Designing a minibinder against a Nocardia DUF4254 protein

The target is a DUF4254 domain-containing protein from Nocardia, and the sequence shown may be just one domain. Its binding site is a mostly helical surface with aromatic, aliphatic and acidic side chains, along with loops that carry arginines.

Target sequence: MSAPTIGVLPTAPQLLSAFQGRRFEDRELLRSAHALAELHARRAQLADAHLLAEIDCRRSELVDDIDEWIAHEVPVHRPDAALHTESLGAVVDRMARSWVDANQAIDSAGPRSDTTHKHWYHLAELVDGYTDLVTDVAGGRRRLPGR

Starting binder, 94 residues: MSLKEELKKKALEVAKKVIEEIKEEAKEEGLEVDKLVLFLIVRANGKVFPLLFEKKDDEIDLVYDSADEEDLEPVIEEVENGNVINIVYPVYKN

Backbone model:
């Protein structure tokens, strides 16, 4: 088992483990996160517009699945808490994309290149923002968009 | 030693521990680690500071460090306290 969950939302390390396809808890949000990372990795290998559109449709479905799960499972303790305007599904999708970009930079440019460092710095920023978001939601200072 | 060298030393201690954990995990699955990239994310002063290590052969090198001089002391403190998120990209031998 990885790091403990703050409230019902996974921690950033749990989410990152799901992106990697490593040991992660069998929860719907983490399964969807893993699938999003796989779709972004596959997307990066394709040029055919029909295949790209199919992948983007499946990504959209996974984002919707995460957001439906949030609507059912994440309580709103304070309805007047500040609204985070981006859905959690969209946040996870952006992080999965960044995860894939960062790993592909290692493969293509190596760990010592400026390009790799830029991608990994961007991923670190998203990890930090996600951590702040889930902490604020658990503490009642922010709320996620409803369905 | 300088604060930069102190950060490198302390972060390397953390990196070595994480790398040993990955090698033990791989051994349990019948795998041997060939190469590894390790990413440590440190939060200090409301900012993030990624540190990137490359393990190649028997050497572990810090290949990226984003901290400016004004942030080094708080970053070192967080590293010493174990307040890091790590991400590993291992490559296994056949």

Each design alters the parent sequence, meaning the best binder so far. All structures and outcomes here are computed predictions, and none has been checked by experiment.

1. Problem: What does V88L do in the binder's fourth strand? Solution: Computed binding stays about level, and the parent sequence is kept. Valine only grazes target Q20 and R22, and leucine only grazes Q20 and W99, so neither side chain seems to contribute much.

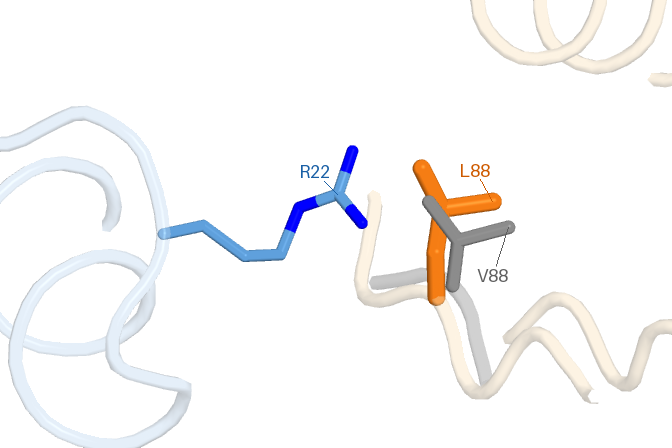
V88L near target R22, with the old side chain gray, the new one orange and the target's residues blue. In every panel, a dashed line is a polar contact in that particular model; the text goes by what most predictions agree on, which may be fewer bonds.

2. Problem: How does the binder fare with V48Y in strand 2 and Y89H in strand 4? Solution: Predicted binding is far weaker, and both are dropped. V48 lies against target E125 and D128, while Y89 rests on N103 and I106 and hydrogen-bonds to D107. The new design docks differently, with Y48 on target I106 and P111, and H89 beside Y121, A124, E125 and D128. The pair apparently unsettles the original arrangement.

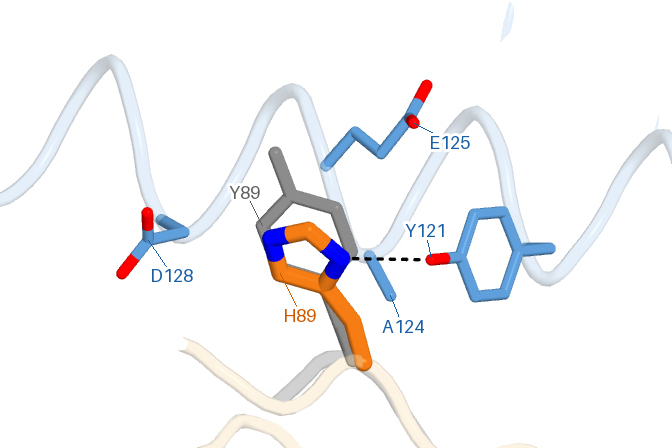
Y89H with target Y121, A124, E125 and D128, the old binder overlaid on the new pose.

3. Problem: What follows from F39Y in strand 1 and E54L in strand 2? Solution: The calculation strongly disfavors the pair. In the parent sequence, F39 sits on target W120 and A124, and E54 touches P111 and forms a salt bridge with R112. The new design cannot be placed reliably. Burying a hydroxyl, removing a charge, or both could be responsible.

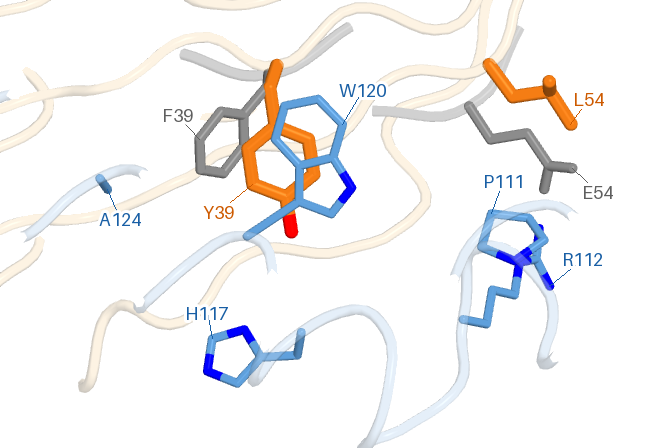
F39Y and E54L with target P111, R112, H117, W120 and A124.

4. Problem: What happens with E25R in helix 1 and I87V in strand 4? Solution: Together they are predicted to be harmless, but are not adopted. Binder position 25 trades a salt bridge with target R22 for a like charge near R23. V87 keeps isoleucine's contacts with target L16 and W120 and adds W99, while binder L52 reaches W120. The added packing may offset the poorer charge match.

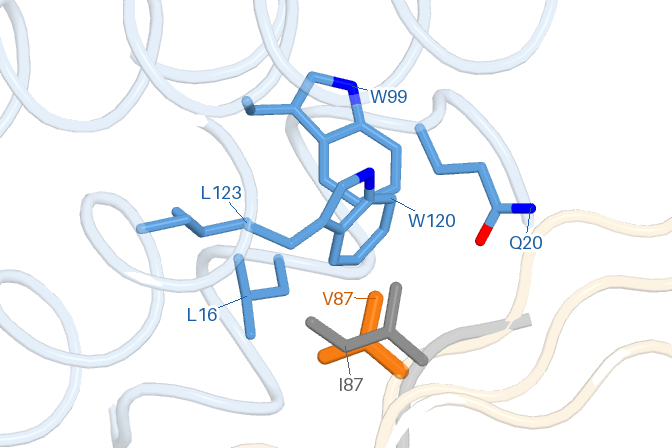
I87V with target L16, Q20, W99, W120 and L123.

5. Problem: How do F39R and Y89E, both aromatic-to-charged changes, affect the binder? Solution: Computed binding goes down sharply. R39 still meets target W120 and hydrogen-bonds to N103, but leaves A124. E89 loses tyrosine's packing and its hydrogen bond to target D107. Binder V37 also leaves I106 and P111, and binder E29 parts from R23. Charges probably fit poorly here, one against a hydrophobic patch and the other near an acid.

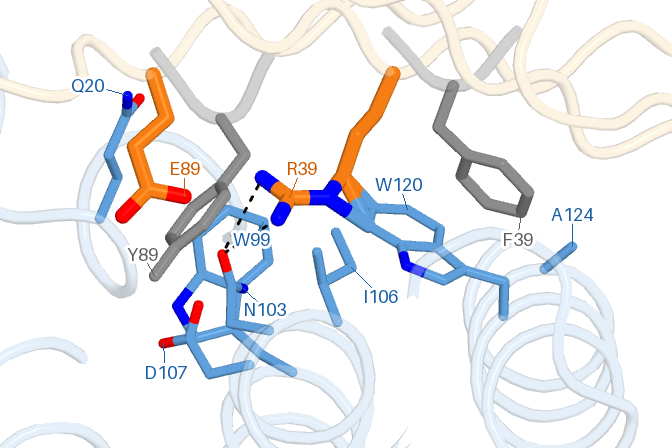
Y89E and F39R with target Q20, W99, N103, I106, D107, W120 and A124.

6. Problem: What about I19V in helix 1 with Y89K? Solution: Predicted binding hardly moves, so the parent sequence stands. Binder position 19 makes no lasting target contact either way. K89 stays against target I106 and replaces the hydrogen bond to D107 with a salt bridge, suggesting that lysine's long chain and positive tip can stand in for tyrosine.

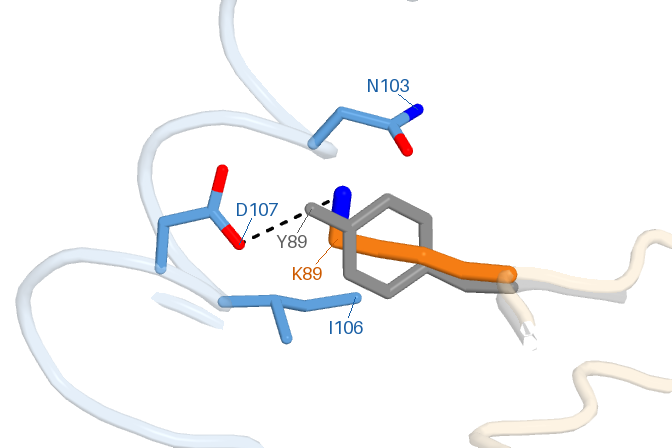
Y89K with target N103, I106 and D107.

7. Problem: What does E25R do alongside L52I in strand 2? Solution: The result is a large predicted loss. R25 again gives up the bridge to target R22 and sits near R23, while binder position 52 shifts from target P111 to H117. Because design 4 tolerates E25R, suspicion falls on the beta-branched isoleucine, though it is not tested alone.

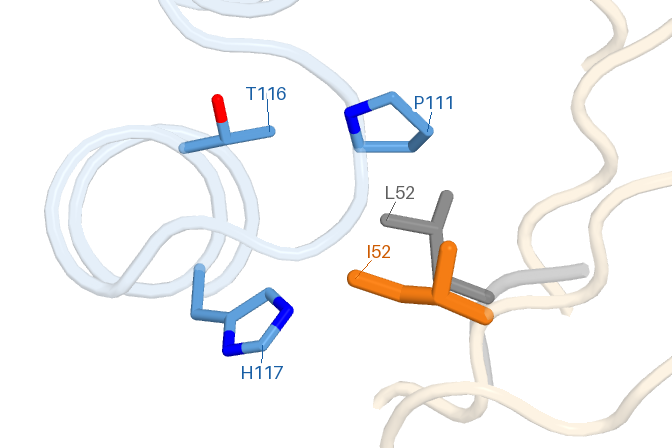
L52I with target P111, T116 and H117.

8. Problem: How does the binder respond to E25Q with V37Q in strand 1? Solution: The pair is predicted to be very harmful. E25 normally pairs with target R22, and V37 nestles against I106 and P111. No dependable pose emerges with the glutamines, so a polar amide mismatching that nonpolar patch is only a plausible explanation.

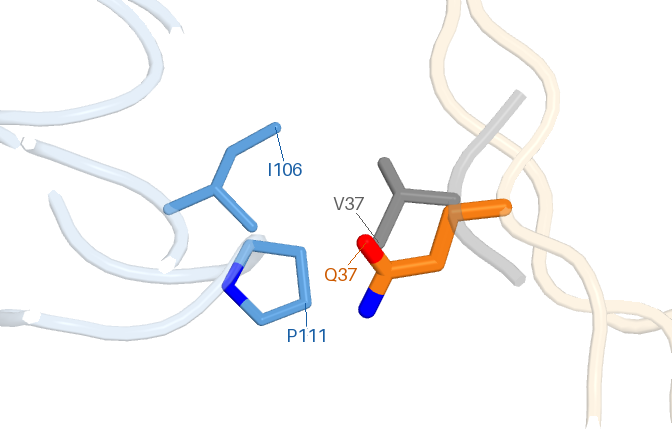
V37Q with target I106 and P111.

9. Problem: What comes of F39R with the loop change S66I? Solution: Predicted binding is much weaker. In the parent sequence, F39 covers target W120 and A124, whereas S66 merely brushes Y121. The new complex is too uncertain to read, but the change shared with design 5 suggests that position 39 takes arginine poorly.

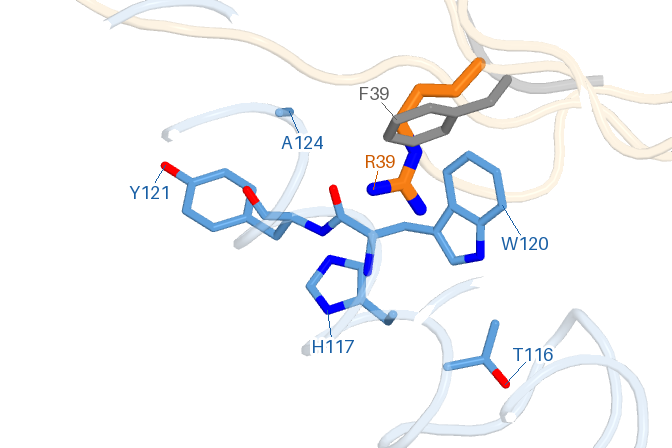
F39R with target T116, H117, W120, Y121 and A124.

10. Problem: What is the effect of I22E in helix 1? Solution: Computed binding goes up greatly, and this design becomes the parent sequence. Isoleucine scarcely reaches target R22, whereas glutamate forms a salt bridge with it. The backbone of binder V88 gains a hydrogen bond to target Q20, and binder R43 moves its packing from D128 to T131. The charges are complementary, but the contacts cannot tell us which shift, if any, produces the gain.

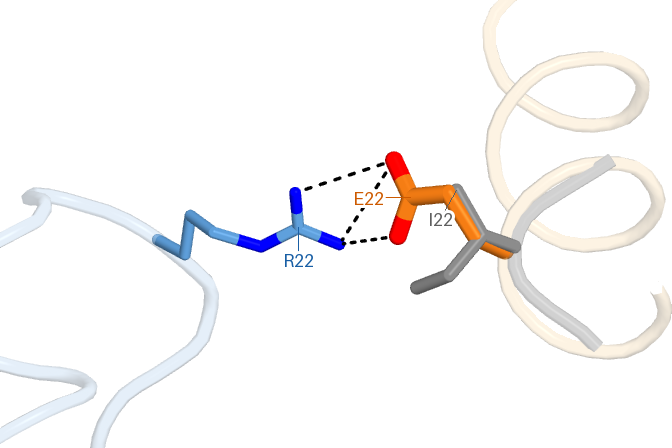
I22E with target R22.

11. Problem: Where do F39M and I87Q take the binder? Solution: The calculation favors them, and both are carried forward. M39 keeps phenylalanine's contacts with target W120 and A124 and adds L123. Position 87, previously against target L16, W99 and W120, now hydrogen-bonds to W99 and lies on W120 and L123. Binder V37 and L52 also reach W120, with L52 leaving P111. Flexible side chains may fit better around the tryptophans, though neither change can be credited separately.

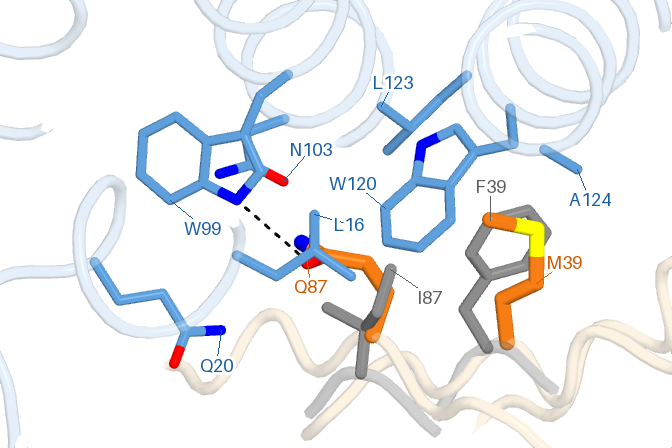
I87Q and F39M with target L16, Q20, W99, N103, W120, L123 and A124.

12. Problem: What do K35Y in strand 1 and P50A in strand 2 bring? Solution: They give a predicted gain and join the parent sequence. Y35 skims target I106 and P111, where lysine has no steady contact, and A50 touches Y121 and A124 more lightly than proline. Binder V48 now leans on target Y121 and forms a backbone hydrogen bond with it. Removing proline may let the strand settle, although Y35 could also contribute.

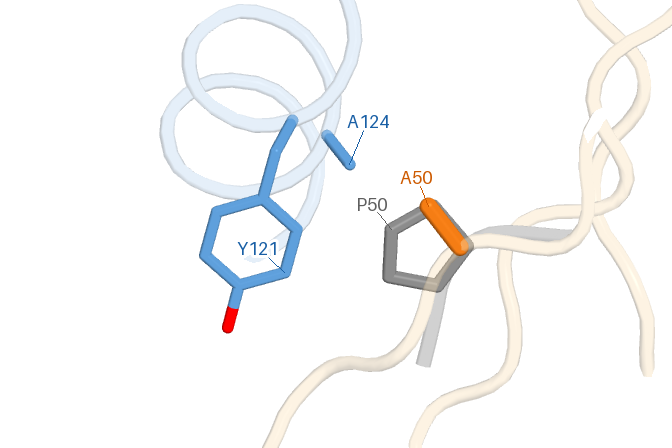
P50A with target Y121 and A124.

13. Problem: How do E29R in helix 1 and F49M in strand 2 fare? Solution: Computed binding is essentially unchanged, and neither is retained. Position 29 swaps its salt bridge with target R23 for a like charge near R22, and position 49 loses a faint contact with Y121. That bridge appears dispensable, perhaps because water screens these charges.

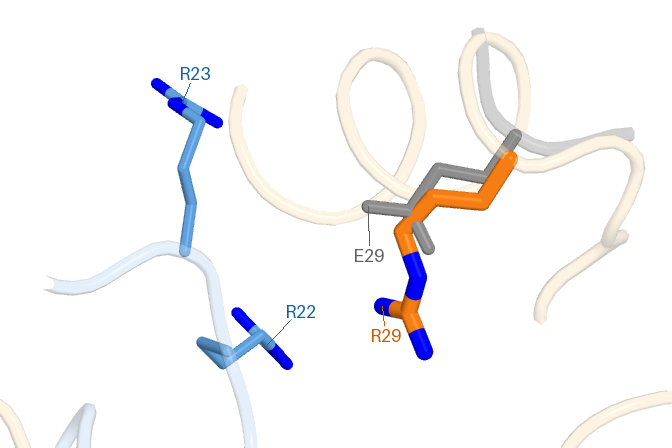
E29R with target R22 and R23.

14. Problem: What happens when strand 2 carries V48R and L52I? Solution: Predicted binding falls steeply, and the parent sequence stays. R48 keeps most of valine's contacts and adds salt bridges to target E125 and D128, while I52 touches H117 as well as W120. However, binder Q87 loses its hydrogen bonds to target W99 and N103. The echo of design 7 points toward L52I, without clearing V48R.

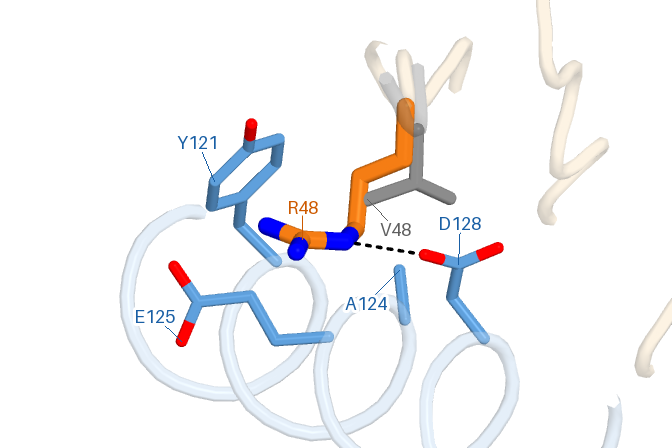
V48R with target Y121, A124, E125 and D128.

15. Problem: What does E22L do in helix 1? Solution: It is predicted to be harmless but offers no gain, so E22 stays. Leucine loses the salt bridge to target R22 and makes no steady contact, while binder R43 shifts its packing from T131 back to D128. The bridge thus seems unnecessary in this parent sequence, and the contacts leave the large gain in design 10 unexplained.

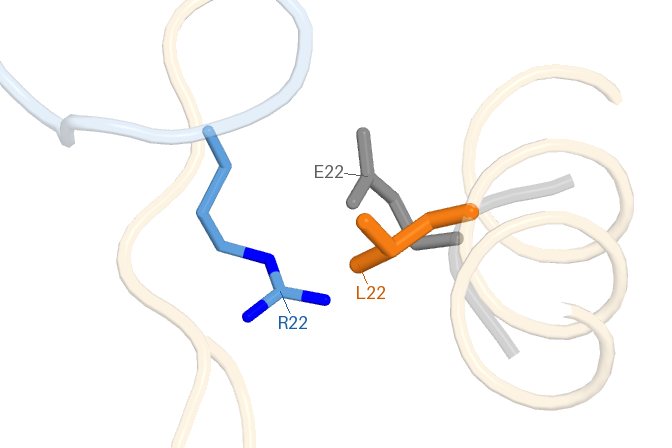
E22L with target R22.

The best binder overall is design 12, which carries I22E, K35Y, F39M, P50A and I87Q. Its predicted binding is far stronger than that of the start, and its interface is modelled with confidence.

Final sequence: MSLKEELKKKALEVAKKVIEEEKEEAKEEGLEVDYLVLMLIVRANGKVFALLFEKKDDEIDLVYDSADEEDLEPVIEEVENGNVINQVYPVYKN

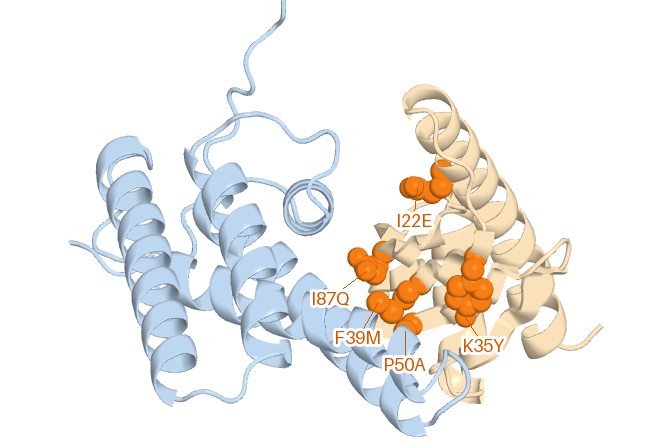
The whole final complex, with the target pale blue, the binder pale orange and side chains that differ from the start as orange spheres.

Against this target, the predictions favor strands that lay nonpolar side chains across the helical surface. Binder V37, M39 and L52 gather around target W120, while I41, V48 and I85 extend the cover over Y121, A124 and V127. Methionine at binder position 39 is favored together with a hydrogen-bonding glutamine at 87, as is alanine at 50 together with tyrosine at 35. Position 89 suits tyrosine or lysine, each able to touch target I106 and engage D107.

Around this core, binder R43 pairs with target D128 and D132, and binder E54 and D61 with target R112. Binder E22, E25 and E29 face target R22 and R23, though each appears replaceable in at least one setting, and glutamate is clearly preferred to isoleucine at 22. The predictions argue against designs containing F39R or L52I, and against V48Y with Y89H, F39Y with E54L, and E25Q with V37Q. All of these warnings rest on paired changes.